The target is phosphoenolpyruvate--glycerone phosphotransferase from Bacillota, or possibly one domain of it. The binder is an antibody Fv with a heavy chain (HC) and a light chain (LC). Every structure and outcome here is a computed prediction, with no experimental affinity data behind it.

Target sequence: MSTGILIVSHSEKLAQGLVELVSEMGNENVIIREAGGTSDGRLGTDAVRIQEALESSDFENCKSILIYCDLGSSIISSEMAIEMIDDDDLTEKIHLVDCPLVEGAFTGVVQASVTDDVDEIINVSKQARDMHKGDDA

Starting design: VH: EVQLVESGGGLVQPGGSLRLSCAASGFTFSLYAMHWVRQAPGKGLEWVAAIDPSDGDTYYADSVKGRFTISADTSKNTAYLQMNSLRAEDTAVYYCSRDEAKIALDVWGQGTLVTVSS VL: DIQMTQSPSSLSASVGDRVTITCRASQDSVKVVAWYQQKPGKAPKLLIYSNRRLHSGVPSRFSGSRSGTDFTLTISSLQPEDFATYYCQQQWDYPVTFGQGTKVEIK

A model of the two together, with the target as the first chain:
């Protein structure tokens, strides 16, 4: 079963760049899409754009769909988008992952390439919070 | 800390004008929509107006449309409500509030009282 | 315009009681609501956004749900600090509208 990955950010360009980055680590088992920025290309978030991405046929056969967010409004808009979905079977598949965007999405895609166990994927993404970026002098 | 502080309320005669200010601090002002909500004495909450800082679009309740103007100055982190042609039924405590992603009003000021009376 | 109709308009309850407040949207286009608590002389305070998401610092005894156009706020075990007026609010369509409020009083 495939795992869906949705990148949500205030910046469409940031979301697109992260999709490019993590797609190098993915395979046919991982479907990666973005819903960054507003529908008119501005900075911000758009719950309808996120809802449409979650409901797209691209994720139709996914066992799970994982949402990765950067800032407060991307989290809030993602939560609203989930509530706007009337299909209970779809909403049960959706998980908003509490992790840093770049590191969590990267490690999540790597793990999703080798397993469809959503708890394992989420746990790996959450561990990214503990990654050190240099010497803690 | 995140704060909203209203000012500019007071006593005004019917047909008069008043300008309310909402000074914001502790957050990135341009990322939030700003709202005015009023509450007449002993009554419930009534939404008045909103401004979306991303495009500058404004929205008004029918009861105030044409008389009130919401605006924002991002350089001063301040939202305003210009109230013209005031009527007795505009008497209320006026709250400003912020709204991330147009979902909920998560921070409110303490309110400023506007009394419209002869 | 979208009307939000709360019921009951008031209720009396004891500490420890389960309290349920319902808000009905006049249109099925409304998918999400927020819930606010207001105590006398104070500004409203956000409790729940997007139907069931607790705002930061809100106790877990508060919960929310949606069934069609009916939105529900539940307090599982009422505490002394929960005696207040509660409002639901939709923001799907302008103008933004609030329910008329539900006053929860000590019995």
């Amino acid at each position: 079963m495939s795992t869906g990955i949705l990148i949500v950010s205030h910046s469409e360009k940031l979301a697109q760049g992260l999709v490019e980055l993590v797609s190098e680590m993915g395979n046919e088992n991982v479907i990666i899409r973005e819903a960054g920025g507003t529908s008119d290309g501005r900075l911000g978030t758009d719950a309808v754009r996120i809802q449409e991405a979650l409901e797209s046929s691209d994720f139709e056969n996914c066992k799970s769909i994982l949402i990765y967010c950067d800032l407060g409004s991307s989290i809030i808009s993602s939560e609203m988008a989930i509530e706007m979905i009337d299909d209970d079977d779809l909403t049960e598949k959706i998980h908003l992952v509490d992790c840093p965007l770049v590191e969590g999405a990267f490690t999540g895609v790597v793990q999703a390439s080798v397993t469809d166990d959503v708890d394992e994927i989420i746990n790996v993404s959450k561990q990214a919070r503990d990654m050190h970026k240099g010497d803690d002098a | 800390e995140v704060q909203l502080v209203e000012s500019g309320g007071g006593l005004v005669q019917p047909g008069g004008s008043l300008r309310l200010s909402c000074a914001a601090s502790g957050f990135t002002f341009s990322l939030y929509a700003m709202h005015w909500v009023r509450q007449a004495p002993g009554k419930g909450l009534e939404w008045v107006a909103a401004i979306d800082p991303s495009d500058g679009d404004t929205y008004y309740a029918d009861s105030v449309k044409g008389r009130f103007t919401i605006s924002a100055d991002t350089s001063k982190n301040t939202a305003y409500l210009q109230m013209n042609s005031l009527r007795a039924e505009d008497t209320a405590v006026y709250y400003c509030s912020r709204d991330e992603a147009k979902i909920a009003l998560d921070v409110w000021g303490q309110g400023t009282l506007v009394t419209v009376s002869s | 315009d979208i009307q939000m109709t709360q019921s009951p308009s008031s209720l009396s309850a004891s500490v420890g009681d389960r309290v349920t407040i319902t808000c009905r949207a006049s249109q099925d286009s409304v998918k999400v609501v927020a819930w606010y608590q207001q105590k006398p002389g104070k500004a409203p305070k956000l409790l729940i956004y997007s139907n069931r998401r607790l705002h930061s610092g809100v106790p877990s005894r508060f919960s929310g749900s949606r069934s069609g156009t009916d939105f529900t706020l539940t307090i599982s075990s009422l505490q002394p600090e929960d005696f207040a007026t509660y409002y639901c609010q939709q923001q799907w369509d302008y103008p933004v509208t609030f329910g008329q409020g539900t006053k929860v009083e000590i019995k």

The site is largely helical. It offers a hydrophobic patch of Ile76, Met80 and Met84, the small polar residues Ser73 and Ser77, and an acidic stretch of Glu79, Glu83 and Asp86. A nearby loop carries Arg42 and Leu43. Binder residues are marked HC or LC and numbered sequentially along each chain, not by an antibody scheme. Unmarked residues belong to the target.

At the start, CDR-H3 lies against Ser73, Ile76 and Met80, and CDR-H2 reaches Arg42. The light chain covers the two methionines and meets the acidic stretch with several basic side chains. Each mutant is made from the best design so far, called the reference, and compared with it.

Does HC Ala104→Leu weaken or strengthen binding to the target? It strengthens predicted binding. The alanine in CDR-H3 has no steady contact, whereas leucine reaches Ile76, and the meeting of two branched hydrophobic side chains plausibly explains the gain. Other contacts shift too: HC Lys102 settles against Met80, HC Ile103 leaves Ile76 and Met80, and LC Val32 leaves Glu83. This mutant becomes the reference.

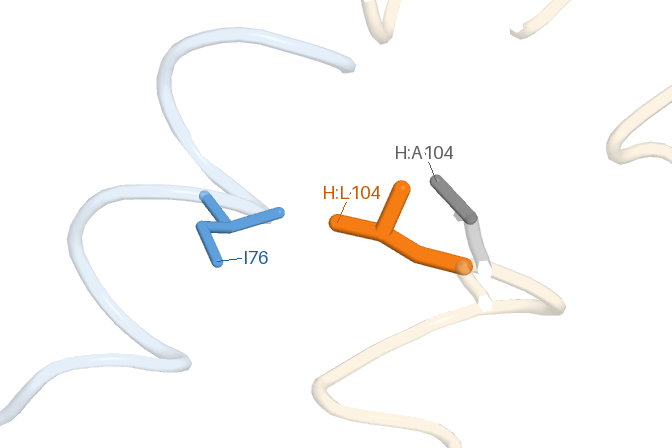
HC Ala104→Leu beside Ile76, with the old side chain in gray, the new one in orange and the target's residues in blue. Dashes in these pictures mark polar contacts in a single prediction; the text goes by what most predictions agree on, which may be fewer bonds.

Does LC Arg53→Ile compromise recognition of the target? No, predicted recognition is about the same. The arginine in CDR-L2 rests against Glu79 and forms a salt bridge with Glu83. Isoleucine keeps only the Glu79 contact. The bridge therefore seems dispensable, perhaps because neighbouring LC Arg52 also pairs with Glu83. The reference stays.

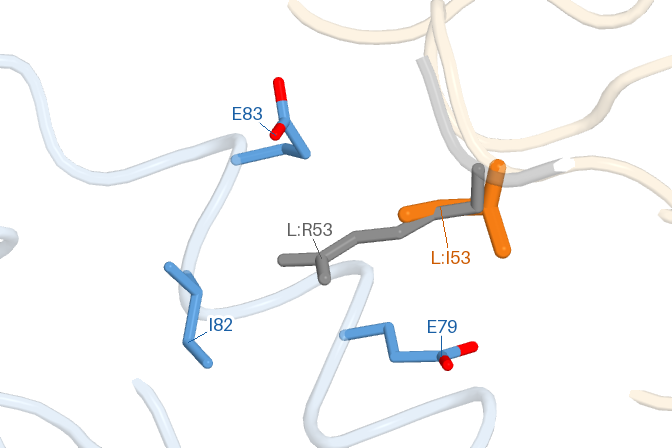
LC Arg53→Ile with Glu79, Ile82 and Glu83.

Is binding better after HC Asp55→Thr, or not? Not better; the prediction is essentially unchanged. Aspartate and threonine both only graze Arg42 from CDR-H2. A negative charge near an arginine might look useful, but this one forms no salt bridge and apparently contributes little. The change is not kept.

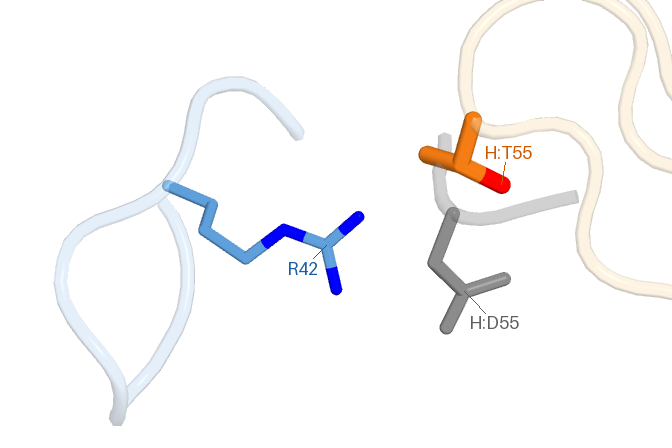
HC Asp55→Thr near Arg42.

What does HC Leu104→Lys do to the strength of the complex? It is predicted to weaken it. Lysine still lies against Ile76. HC Ile103 returns to Ile76 and Met80, HC Glu100 meets Ser73, and HC Lys102 loses Met80. The likely cost is placing a charged, flexible side chain where a hydrophobic one suits the surface, so reaching Ile76 is not enough in itself. The leucine stays.

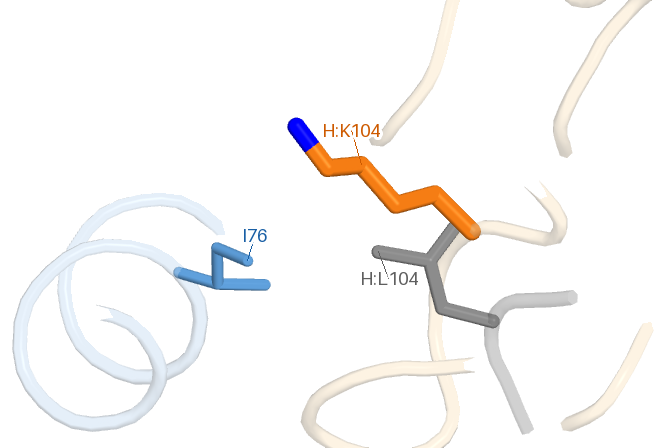
HC Leu104→Lys beside Ile76.

What happens to binding if we go with LC Arg53→Lys and LC Gln91→Lys? Predicted binding gets weaker. LC Lys53 keeps the Glu79 contact but not the salt bridge to Glu83. In CDR-L3, the glutamine brushes Met80, while its replacement has no steady partner. Elsewhere, HC Ile103 takes over Met80 from HC Lys102 and touches Ile76, and LC Asn51 hydrogen-bonds to Glu83.

Since isoleucine loses the same salt bridge harmlessly, suspicion falls on the unpaired charge at LC position 91, though neither change is tested alone. Both are dropped.

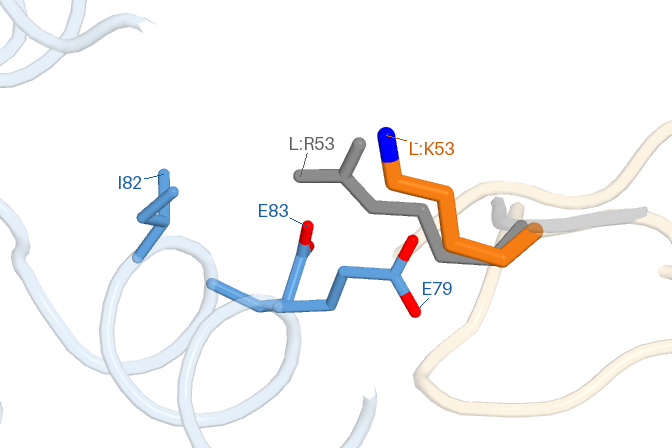
LC Arg53→Lys with Glu79, Ile82 and Glu83.

Would ordering HC Ser54→His give me a better binder than I have now? No, the prediction is for an equivalent binder. In the reference, this CDR-H2 serine only skims Arg42. Histidine skims both Arg42 and Leu43, and such glancing contact seems too light to matter. The reference is unchanged.

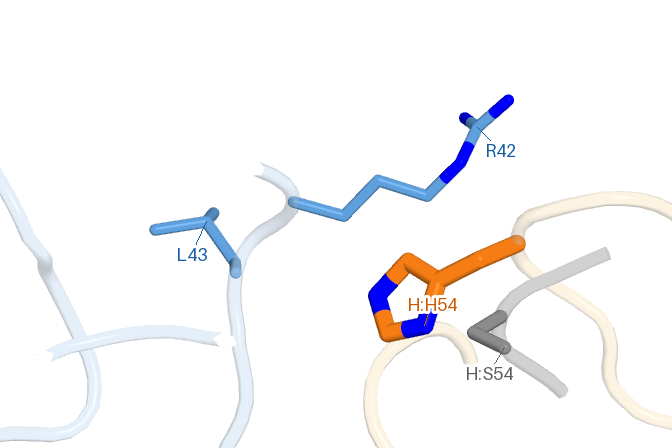
HC Ser54→His near Arg42 and Leu43.

Do HC Ser54→Ile and LC Asn51→Ser together weaken or strengthen binding? They weaken it in the prediction. The isoleucine trades a faint touch on Arg42 for real packing against Leu43. In CDR-L2, the shorter serine gives up the asparagine's light contact with Glu83. A new hydrophobic contact thus does not guarantee a gain, although this pair cannot tell us which change does the harm. Neither is carried forward.

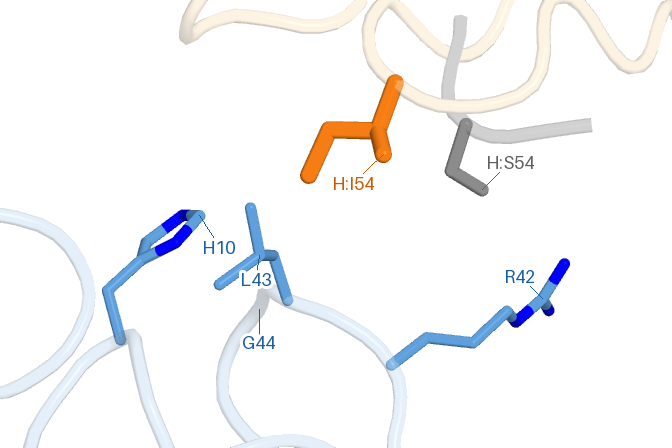
HC Ser54→Ile with His10, Arg42, Leu43 and Gly44.

Does HC Ser54→Asn compromise recognition of the target? No, computed recognition is unaffected. Like serine, asparagine makes only passing contact with Arg42. Taken with the histidine result, this suggests a peripheral position that accepts different polar side chains without profiting from them. The serine remains.

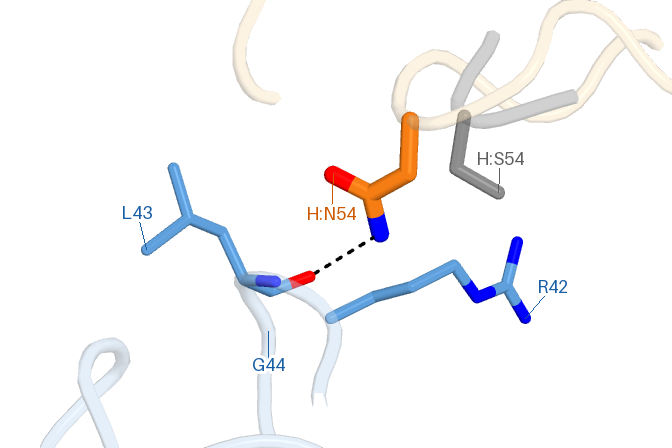
HC Ser54→Asn with Arg42, Leu43 and Gly44.

Is binding better after LC Lys31→Ile, or not? It is predicted to be worse. The lysine in CDR-L1 lies against Met84, and isoleucine touches both Met84 and Glu83. LC Asn51 gains a hydrogen bond to Glu83, but LC Arg52 loses its packing there and LC Arg66 loses its salt bridge to Asp86. A flexible, positive side chain probably suits this acidic corner better than a branched, neutral one that disturbs its neighbours. The lysine is retained.

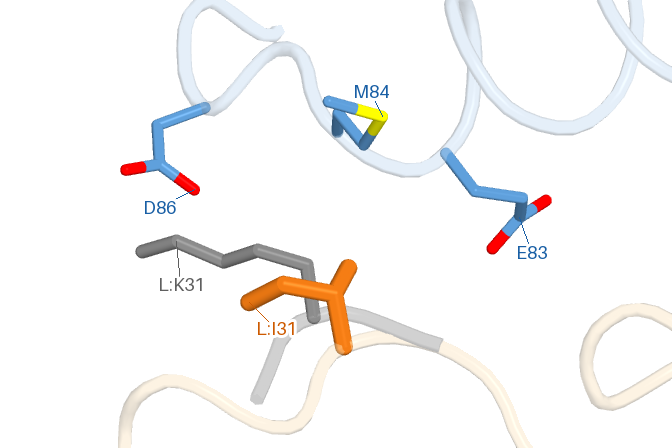
LC Lys31→Ile with Glu83, Met84 and Asp86.

What does LC Tyr49→Glu do to the strength of the complex? It weakens it severely in the prediction. This framework tyrosine sits against Ile76 and Glu79 and hydrogen-bonds to the latter. With glutamate, the complex cannot be modelled reliably, so there are no new contacts to read. Losing the aromatic ring while bringing a negative charge toward Glu79 is a plausible cause. The reference stands.

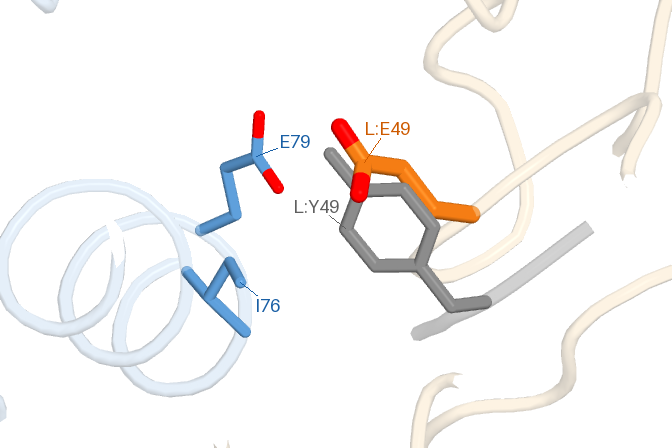
LC Tyr49→Glu with Ile76 and Glu79.

What happens to binding if we go with HC Glu100→Leu and LC Asn51→Ser? Modelled binding gets weaker. At HC position 100 in CDR-H3, leucine touches Ile76 just as glutamate does, while the LC serine again loses touch with Glu83. Both mutants containing that serine fare worse, which makes it a suspect, but it never appears alone and the leucine may share the blame. Both changes are set aside.

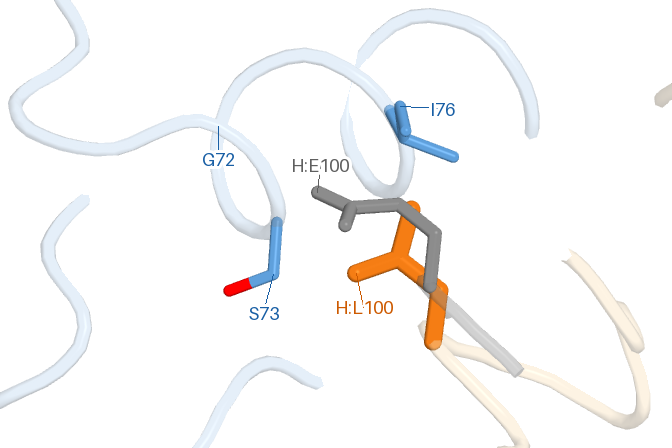
HC Glu100→Leu with Gly72, Ser73 and Ile76.

Would ordering HC Asp55→Tyr with LC Arg53→Leu give me a better binder than I have now? Yes, a better predicted binder. Where aspartate hardly reaches Arg42, tyrosine lies against it and hydrogen-bonds to the backbone of Leu43. HC Asp57 also gains a salt bridge to Arg42. The LC leucine keeps the Glu79 contact and gives up the bridge to Glu83, while LC Tyr49 loses its packing against Glu79.

Aromatic rings pair well with arginine, and the similar LC Arg53→Ile is neutral, so the tyrosine is the likelier source of the gain. The pair does not isolate it, however. Both changes enter the new reference.

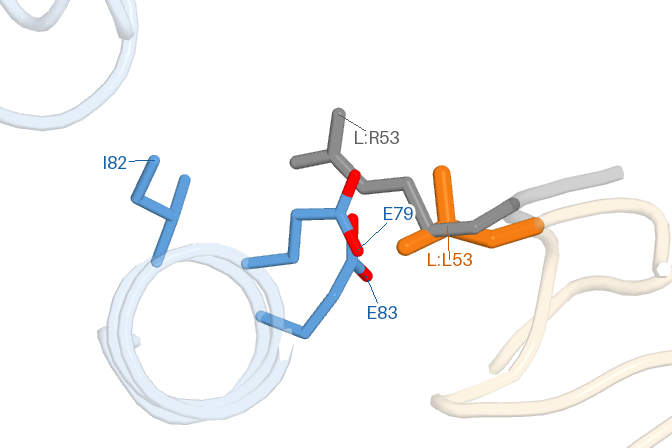
LC Arg53→Leu with Glu79, Ile82 and Glu83.

Do LC Val32→Trp and LC Asn51→Tyr together weaken or strengthen binding? They are predicted to weaken it greatly. The valine in CDR-L1 touches Met80, and tryptophan spreads across Ala47, Met80 and Met84. The tyrosine, like the asparagine, only brushes Glu83. HC Glu100 gains packing and a hydrogen bond at Ser73, and LC Leu53 reaches Glu83. However, LC Lys31 loses both Met84 and its salt bridge to Asp86, and HC Lys102 loses Met80.

The large rings may crowd out useful neighbours, though their separate effects are unknown. Neither is kept.

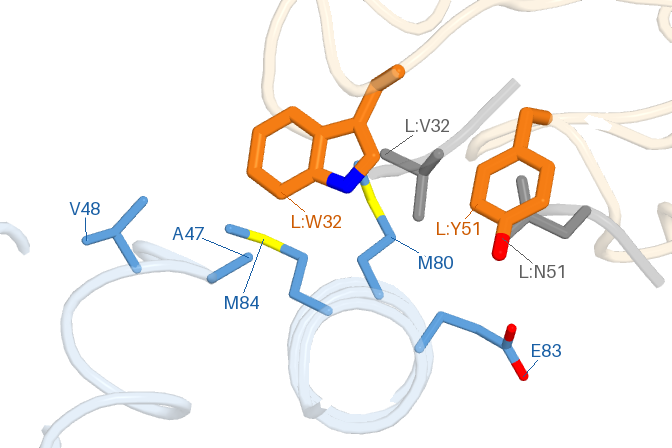
LC Val32→Trp and LC Asn51→Tyr with Ala47, Val48, Met80, Glu83 and Met84.

Does HC Lys102→Glu compromise recognition of the target? No, predicted recognition improves. The lysine in CDR-H3 touches only Met80. Glutamate fits against Ile76, Ser77 and Met80, and hydrogen-bonds to Ser77 and the backbone of Ala47. HC Glu100 also settles against Gly72 and Ser73 and bonds to the Ser73 backbone, while LC Tyr49 loses Ile76.

Although the site is acidic overall, this spot seems to offer hydrogen-bond donors that suit a carboxylate, which lysine cannot use. This mutant becomes the reference.

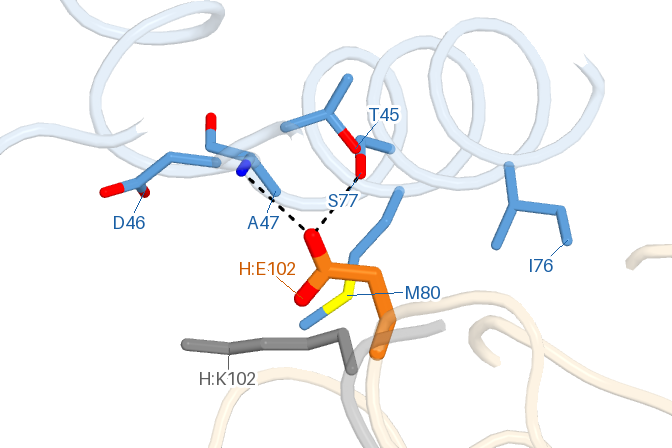
HC Lys102→Glu with Thr45, Asp46, Ala47, Ile76, Ser77 and Met80.

Is binding better after LC Ser29→Lys, or not? Not better; the computed result is about level. Neither side chain at this CDR-L1 position makes steady contact with the target, so the added charge is probably too remote to help. The serine stays.

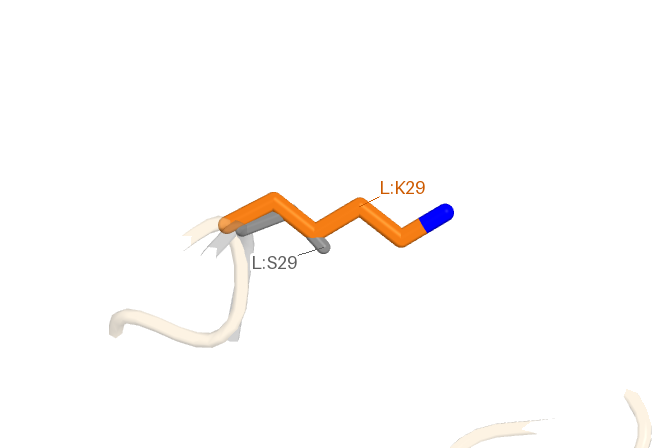
LC Ser29→Lys, with no target residue close enough to be drawn.

The best design overall carries HC Asp55→Tyr, HC Lys102→Glu, HC Ala104→Leu and LC Arg53→Leu. It is predicted to bind far better than the start, and its interface is modelled with confidence.

Final design: VH: EVQLVESGGGLVQPGGSLRLSCAASGFTFSLYAMHWVRQAPGKGLEWVAAIDPSYGDTYYADSVKGRFTISADTSKNTAYLQMNSLRAEDTAVYYCSRDEAEILLDVWGQGTLVTVSS VL: DIQMTQSPSSLSASVGDRVTITCRASQDSVKVVAWYQQKPGKAPKLLIYSNRLLHSGVPSRFSGSRSGTDFTLTISSLQPEDFATYYCQQQWDYPVTFGQGTKVEIK

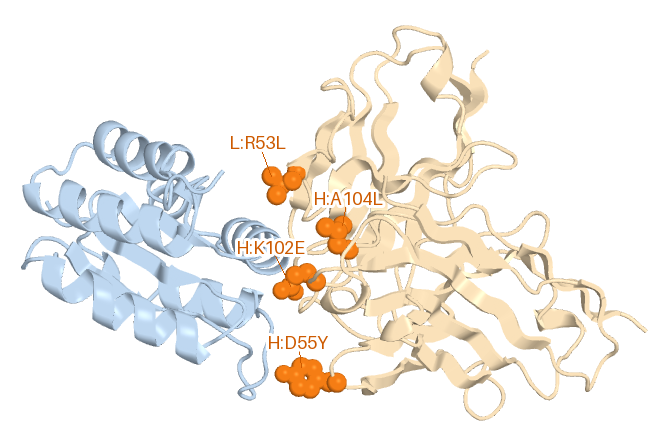
The whole final complex, with the target in pale blue, the binder in pale orange and the side chains that differ from the start as orange spheres.

For this target, the predictions favor hydrophobic cover for the helical patch, with polar partners placed precisely around it. In CDR-H3, that means leucine at HC position 104 against Ile76 and glutamate at HC position 102 to accept hydrogen bonds from Ser77 and the Ala47 backbone. HC Glu100 and HC Ala101 sit alongside at Ser73 and Ile76. At the Arg42 loop, the favored design pairs HC Tyr55 with HC Asp57.

On the other chain, the predictions favor keeping LC Tyr49 at Glu79, LC Val32 and LC Trp92 on the methionine surface, and LC Lys31 at Met84. LC Arg52 and LC Arg66 supply the salt bridges to Glu83 and Asp86, while LC position 53 accepts a branched hydrophobic residue. Polar swaps at HC position 54 and lysine at LC position 29 offer little.

The predictions argue against an acid at LC position 49, lysine at HC position 104 and isoleucine at LC position 31. On evidence from paired changes only, they also discourage large aromatics at LC positions 32 and 51 together, serine at LC position 51 and lysine at LC position 91.